# Editing a nanobody against N-(5'-phosphoribosyl)anthranilate isomerase

The target is N-(5'-phosphoribosyl)anthranilate isomerase from Segatella salivae, an enzyme of tryptophan biosynthesis. The site comprises its N-terminal segment and nearby strands, loops and helices.

Target sequence: MNTKKRFLISVCGVCDGENIRELLATDIDILGFVFCSDSPQVVKMIPSNSGLIPDYSRDRYLQQRGQEINDVETQRVKRLGIFADDMPQNIITRIYNYDLDYVQLQGDESPVMIDNLRRSVDPDIRRGIKIIKTLDIATLADFERCKSFEGHADLLCFRIKREGQNQEVVSWNETLLAAYHGELPFILSGNIGLNDAEALQTIRCSKCVGIEINHAFELTPGVKDIQGINRFISLIE

Starting nanobody: DVQLQESGGGLVQAGGSLRLSCAASGSINDFFRLGWWRQAPGKEREFVARIINESFTELADSVKGRFTISIDSAENTLALQMNRLKPEDTAVYYCFARRKSQYWGQGTQVTVSS

Predicted starting complex, target first:
Amino acid sequence: MNTKKRFLISVCGVCDGENIRELLATDIDILGFVFCSDSPQVVKMIPSNSGLIPDYSRDRYLQQRGQEINDVETQRVKRLGIFADDMPQNIITRIYNYDLDYVQLQGDESPVMIDNLRRSVDPDIRRGIKIIKTLDIATLADFERCKSFEGHADLLCFRIKREGQNQEVVSWNETLLAAYHGELPFILSGNIGLNDAEALQTIRCSKCVGIEINHAFELTPGVKDIQGINRFISLIE
Amino acid sequence: DVQLQESGGGLVQAGGSLRLSCAASGSINDFFRLGWWRQAPGKEREFVARIINESFTELADSVKGRFTISIDSAENTLALQMNRLKPEDTAVYYCFARRKSQYWGQGTQVTVSS
């Protein structure tokens, strides 16, 4: 039965404290932090008063200000860290310091690296850590790279490759996803904006479980357009 | 207008199991988000579980390993399987659905006796 897709919504590339607080009030599911040192969106430090600290910290924060806790959706938004070819020790430190639920690896990380990372983290550092492997897609043949990550990653992220010649994949739609025959569920990424909402609503591929948005909703590096994000969510729900 | 109706609540001894169901007047698959909340006497409503799709379910820490949320498309229902119930699980359980608007069921009482 082909039914309307329910997408996990990941917003990545935020590093401003007030902007983070605003995003936590939206209907997103994942908030993603870039820990790639060469990115203009890189996170140096997330302030403790951004509202990102675990719910016990949010409760303490509100109690310190004498405010009632009226929101029933505490701890709803999950935390994700984005890394590229980083040393395992650095990734582990970020998992611990920011209580990450997800690690997204967008470099040349191997399945063996993923296995070793999981073994080092689960359960002692973060029980049930989820590992996402980003694969850049320029042509339909690129989907076949998924095979080496089966049994290793929990999820794939298919990101439209923004450079190079011979670009076959420039935006996401159901026709392109018919080329995917792998076992892993995946999220879609790469220049997804308001103009993509209609095509995204036509997707029925059972393995497509979510969408990552980032640059199309940026006001400046690391600062998101909240109004635009809320409009995008409204269009796809 | 959307109507949500819970069933499956009742009285159960600690350590027992219950399965809650939520039926929608339209298709359960038309909603963007589905979940369960609960409210104990004198407390605020709290999150229990939500499901985005078959690959992404989320559970409150207090129920992880004991509760499972699922969608039964053939029966057009959202389900909550509750195992190893504790007296602390005693509450009215509410079905939640969202598309553009939020919709709540009437609630079903779950009472866990010690």
């Amino acid at each position: 039965m082909n039914t309307k897709k329910r997408f996990l919504i990941s917003v990545c590339g935020v590093c401003d404290g007030e902007n983070i607080r605003e995003l936590l009030a939206t209907d997103i599911d994942i908030l993603g932090f870039v820990f790639c040192s060469d990115s203009p969106q890189v996170v140096k430090m997330i302030p403790s008063n951004s509202g990102l600290i675990p719910d016990y910290s949010r409760d303490r924060y509100l109690q310190q200000r004498g405010q009632e806790i009226n929101d029933v959706e505490t701890q709803r938004v999950k935390r994700l860290g984005i890394f590229a070819d980083d040393m395992p020790q650095n990734i582990i430190t970020r998992i611990y310091n920011y209580d990450l639920d997800y690690v997204q690896l967008q470099g040349d990380e191997s399945p063996v690296m993923i296995d070793n990372l999981r073994r080092s983290v689960d359960p002692d550092i973060r029980r049930g850590i989820k590992i996402i492997k980003t694969l850049d897609i320029a042509t339909l043949a690129d989907f076949e790279r998924c095979k080496s990550f089966e049994g290793h990653a929990d999820l794939l992220c298919f990101r439209i490759k923004r450079e190079g010649q011979n670009q076959e994949v420039v935006s996401w739609n159901e026709t392109l996803l018919a080329a995917y025959h792998g076992e892993l569920p995946f999220i879609l990424s790469g220049n997804i904006g308001l103009n993509d909402a209609e095509a995204l609503q036509t997707i029925r591929c059972s393995k497509c479980v979510g969408i990552e948005i980032n640059h199309a909703f940026e006001l400046t590096p690391g600062v998101k357009d909240i109004q635009g994000i809320n409009r995008f969510i409204s269009l796809i729900e | 207008d959307v109507q949500l109706q819970e069933s499956g609540g009742g009285l159960v001894q600690a350590g027992g199991s219950l399965r809650l169901s939520c039926a929608a007047s339209g298709s359960i698959n038309d909603f963007f988000r589905l979940g369960w909340w609960r409210q104990a006497p004198g407390k605020e409503r709290e999150f229990v579980a939500r499901i985005i799709n078959e690959s992404f379910t989320e559970l409150a820490d207090s129920v992880k390993g004991r509760f499972t949320i699922s969608i039964d498309s053939a029966e057009n229902t959202l389900a909550l399987q509750m195992n190893r119930l504790k007296p602390e699980d005693t509450a009215v359980y509410y079905c939640f659905a969202r598309r553009k608007s939020q919709y709540w069921g009437q609630g079903t009482q779950v009472t866990v006796s010690s």

All structures and binding changes here are computed, not measured in a laboratory. Numbering runs sequentially along each chain, and residues belong to the nanobody unless assigned to the target. Each round edits the current lead, initially the starting nanobody.

## Round 1: F32D/N53T

Q: In CDR1, F32 rests against target I9, I236 and E237. In CDR2, N53 hydrogen-bonds to the backbone of target R6 and V209. Does F32D/N53T leave predicted binding intact?

A: No, it severely impairs predicted binding. No reliable pose emerges, and the two edits' effects cannot be separated here.

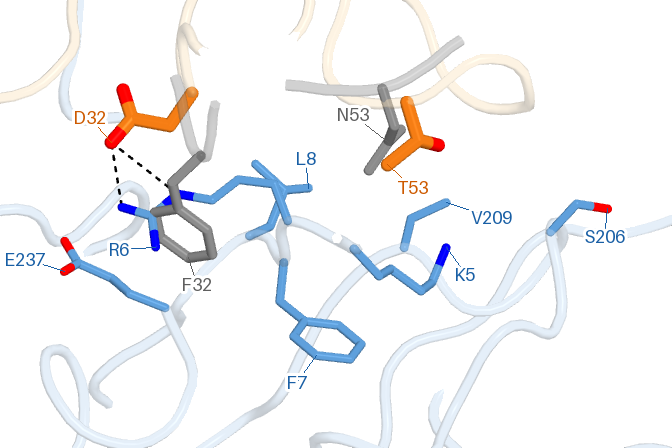
F32D/N53T near target R6, V209 and E237, with old side chains gray, new ones orange and target residues blue. In every panel, a dashed line is a polar contact in that particular model; the text counts only contacts that most of the models share.

## Round 2: F32R

Q: F32R puts a positive charge where phenylalanine meets target I9, I236 and E237. Is the nanobody predicted to attach better?

A: No, less well. R32 keeps target I9 and bonds to target D27 and D29, but the pose shifts and R33 loses its hydrogen bond to target F7. The polar gains probably cannot replace the ring's packing.

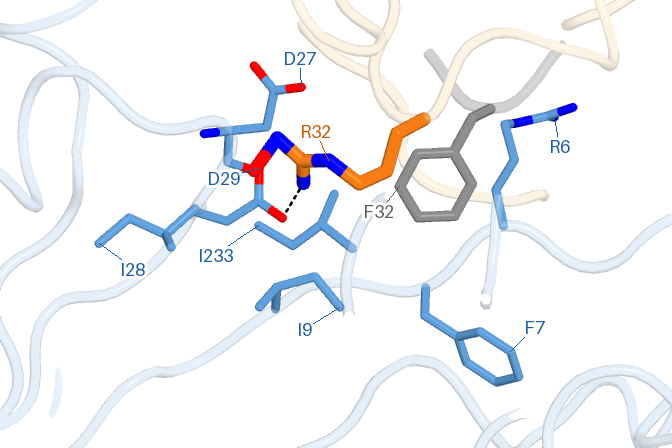
F32R beside target I9, D27 and D29.

## Round 3: F56W/T57S

Q: In CDR2, F56 lies against target L8, Y102, L155 and V209, while T57 has no lasting contact. If I introduce F56W/T57S, does predicted binding go down?

A: No, it rises greatly, and this becomes the current lead. W56 keeps those partners and adds target P185, while E54 and S55 engage target S206. S57 makes no lasting contact either, so the larger ring plausibly helps by filling a hydrophobic patch, though neither edit is tested alone.

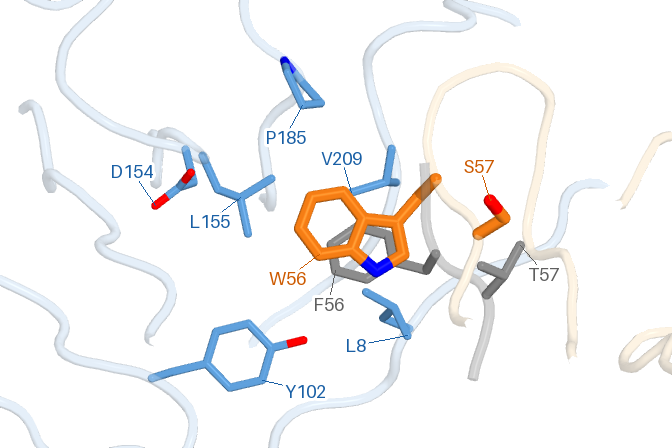
F56W/T57S with target L8, Y102, L155, P185 and V209.

## Round 4: S55A

Q: S55 in CDR2 hydrogen-bonds to the backbone of target S206. How is modelled binding affected by S55A?

A: Very negatively. Alanine only grazes the target, and CDR1 loses contacts with target T3, F7 and I236, despite gains elsewhere. The serine hydroxyl may help seat the nanobody.

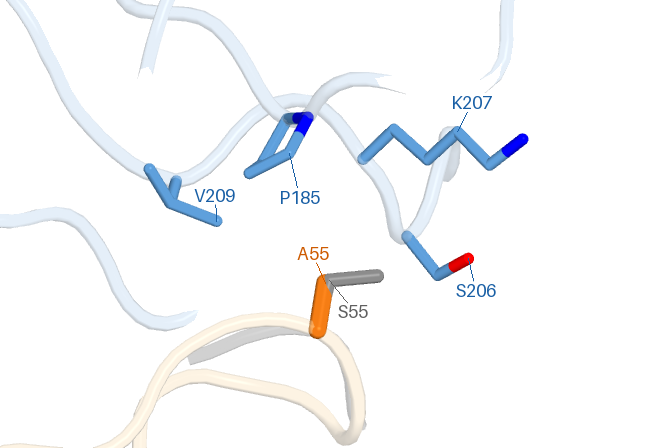
S55A near target P185, S206, K207 and V209.

## Round 5: N29G

Q: N29 in CDR1 touches target T3. Does N29G leave predicted binding intact?

A: No, it impairs it. G29 makes a backbone hydrogen bond to target R6, but F31 loses its own. Glycine's flexibility may loosen the loop.

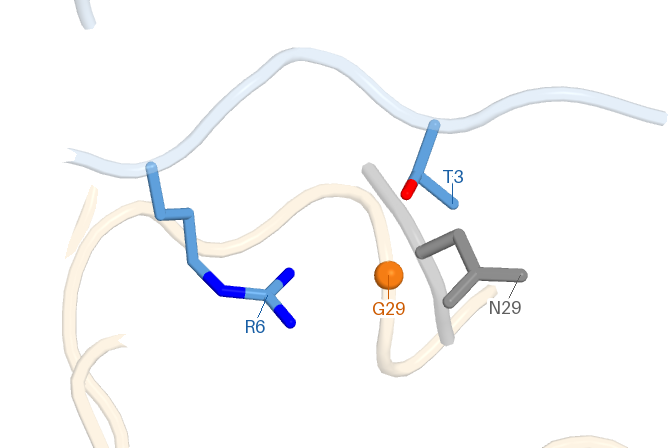
N29G beside target T3 and R6.

## Round 6: I52D

Q: I52 in CDR2 nestles against target R6, F7 and L8, its backbone bonding to that arginine. After I52D, is the nanobody expected to attach better?

A: No, far less well, and it cannot be placed with confidence. Burying a carboxylate beside hydrophobic residues is probably costly.

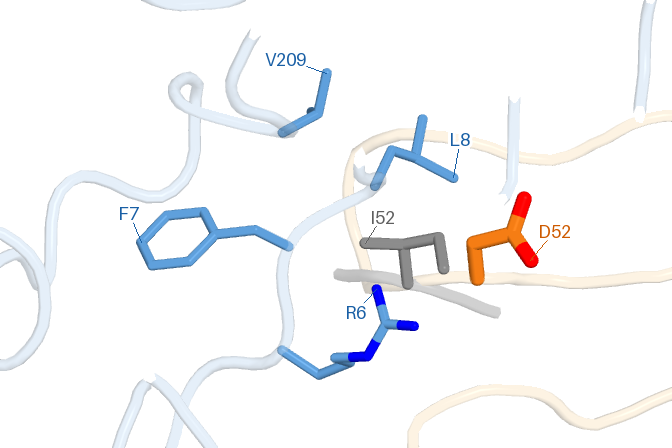
I52D with target R6, F7, L8 and V209.

## Round 7: W56V/R99G

Q: W56 covers the patch around target L8 and Y102, while R99 in CDR3 touches target E237 and lies near the like-charged target K4. If I introduce W56V/R99G, does predicted binding go down?

A: Yes, it drops steeply, leaving no dependable pose. Valine may be too small for the patch, though losing R99 could also matter.

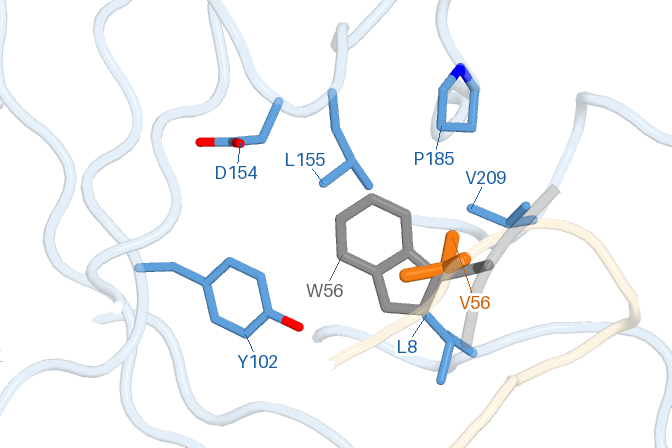
W56V among target L8, Y102, L155 and P185.

## Round 8: R33K

Q: R33 in CDR1 forms a salt bridge with target D29 and a hydrogen bond to the backbone of target F7. How is computed binding affected by R33K?

A: Very negatively. Lysine pairs with target D29 and E73 but misses the backbone bond. The pose shifts and other CDR1 contacts go, suggesting that arginine's branched hydrogen-bonding group matters beyond its charge.

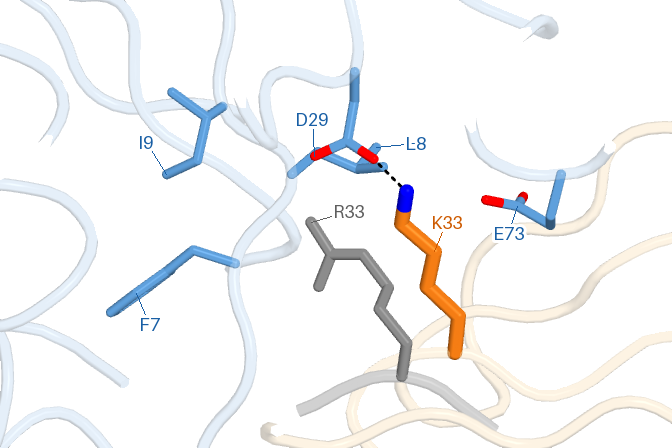
R33K near target F7, D29 and E73.

## Round 9: F32L/N53G

Q: In the current lead, F32 contacts target R6, F7, I9, I236 and E237, and N53 bonds to the backbone of target C208. Does F32L/N53G leave predicted binding intact?

A: No, it badly impairs it, and no convincing complex forms. Reduced packing, a lost hydrogen bond or both could be responsible.

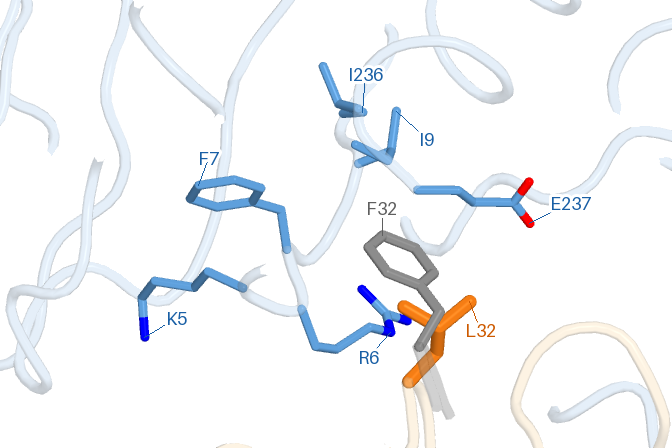
F32L beside target F7, I9 and I236.

## Round 10: R33L/W56Y

Q: R33 holds target F7 and D29, while W56 spans target L8, Y102, L155, P185 and V209. After R33L/W56Y, is the nanobody predicted to attach better?

A: No, much less well, with its placement uncertain. Leucine cannot make arginine's polar bonds and tyrosine offers a smaller ring, so either may contribute.

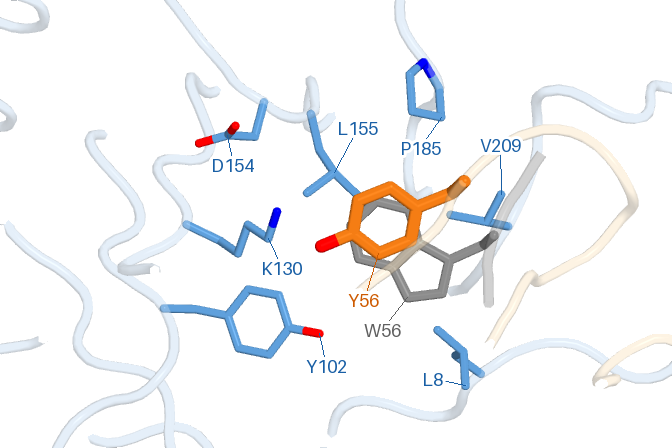
W56Y with target L8, Y102, L155 and P185.

## Round 11: N53M

Q: N53 hydrogen-bonds to the backbone of target C208. If I introduce N53M, does modelled binding go down?

A: Yes, it drops sharply, and no trustworthy pose remains. Methionine is longer and lacks the amide, so it probably suits this backbone-facing spot poorly.

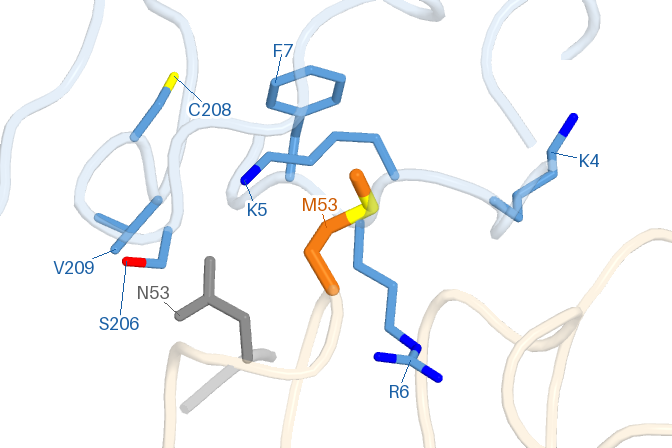
N53M laid onto the earlier design's pose, near target R6, S206 and C208.

## Round 12: N53G/W56L

Q: N53 bonds to target C208, and W56 lies across the patch around target L155. How is predicted binding affected by N53G/W56L?

A: Very negatively, with no reliable arrangement to inspect. Both the amide and the broad ring are gone, and either loss might explain it.

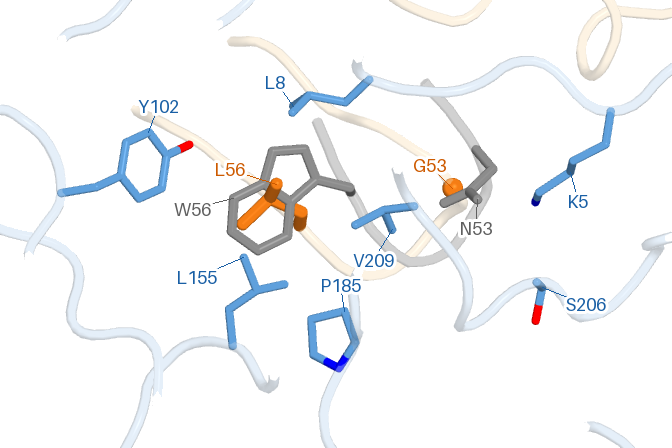
N53G/W56L near target L8, Y102, S206 and V209.

## Round 13: R33H

Q: R33 links target D29 and the backbone of target F7. Does R33H leave computed binding intact?

A: No, it greatly impairs it. Histidine bonds to target E73 instead, the pose moves, and neighbouring CDR1 contacts disappear. Shorter and mostly neutral, it probably cannot span arginine's partners.

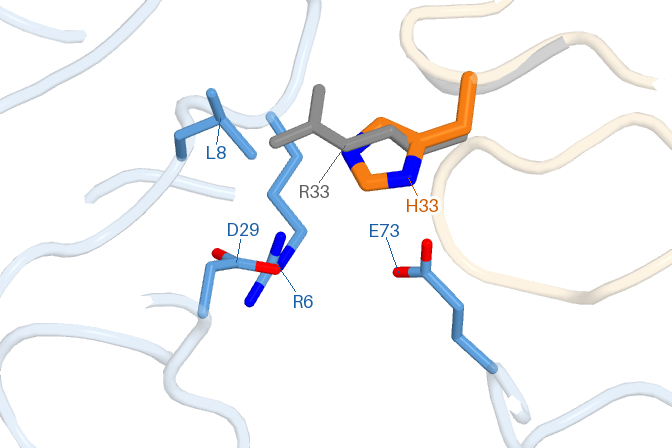
R33H near target D29 and E73, with the old binder laid onto the new pose.

## Round 14: I52V

Q: I52V trims one carbon from the side chain touching target R6, F7 and L8. Is the nanobody predicted to attach better?

A: Yes, it is, and this becomes the current lead. V52 keeps the backbone bond to target R6 and trades target F7 for V209. R33 gains bonds to target D27, and L34 meets target R6. The smaller, still hydrophobic side chain may let CDR1 settle closer.

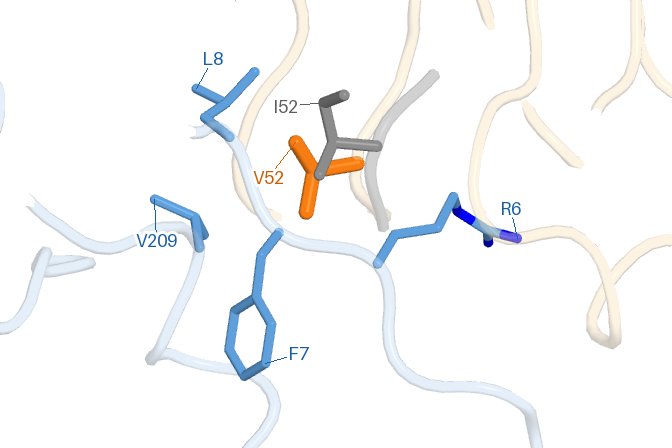
I52V among target R6, F7, L8 and V209.

## Round 15: F32D

Q: F32 still rests on target R6, F7, I9, I236 and E237. If I introduce F32D alone, does predicted binding go down?

A: Yes, it drops heavily. Aspartate retains packing only with target E237 and sits close to the negative charges of target D27 and E237. Lost hydrophobic contact and repulsion are the likely causes.

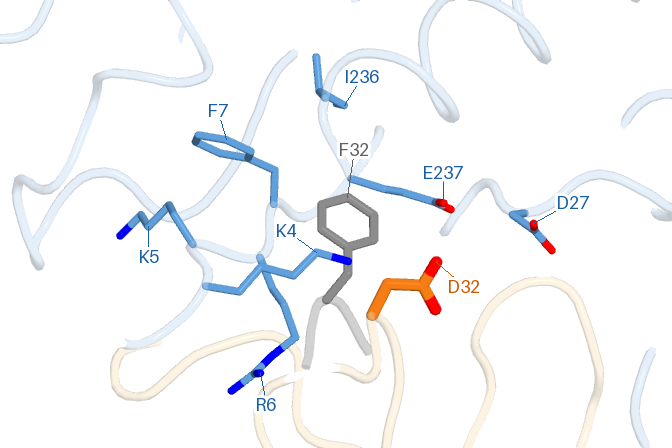
F32D beside target D27, I236 and E237.

## I52V/F56W/T57S together

The best design carries I52V/F56W/T57S and is predicted to bind far better than the start, with a confidently modelled interface.

Final sequence: DVQLQESGGGLVQAGGSLRLSCAASGSINDFFRLGWWRQAPGKEREFVARIVNESWSELADSVKGRFTISIDSAENTLALQMNRLKPEDTAVYYCFARRKSQYWGQGTQVTVSS

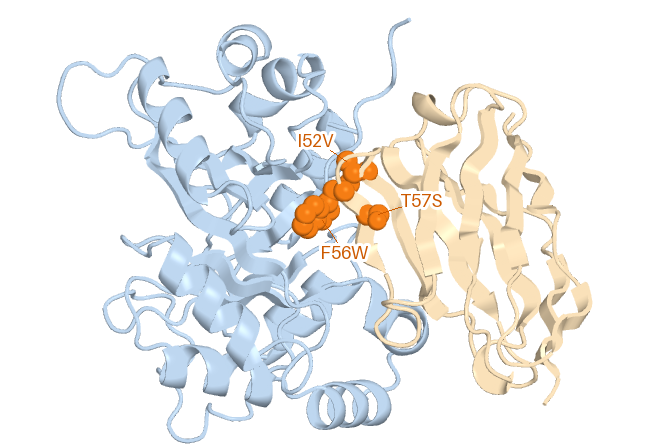
The whole final complex, with the target pale blue, the binder pale orange and side chains that differ from the start as orange spheres.

In CDR1, the predictions favor phenylalanine at 32 against target I9 and I236, and arginine at 33 to reach target D27, D29 and the F7 backbone. In CDR2, they favor a compact hydrophobic valine at 52, with asparagine at 53 and serine at 55 as small hydrogen-bonding groups near target S206. They also favor a broad tryptophan at 56 over target L8, Y102, L155, P185 and V209, although its gain is seen only together with T57S.

The predictions argue against charge at 32, aspartate at 52, lysine or histidine at 33, glycine at 29, and nonpolar replacements at 53 or 55.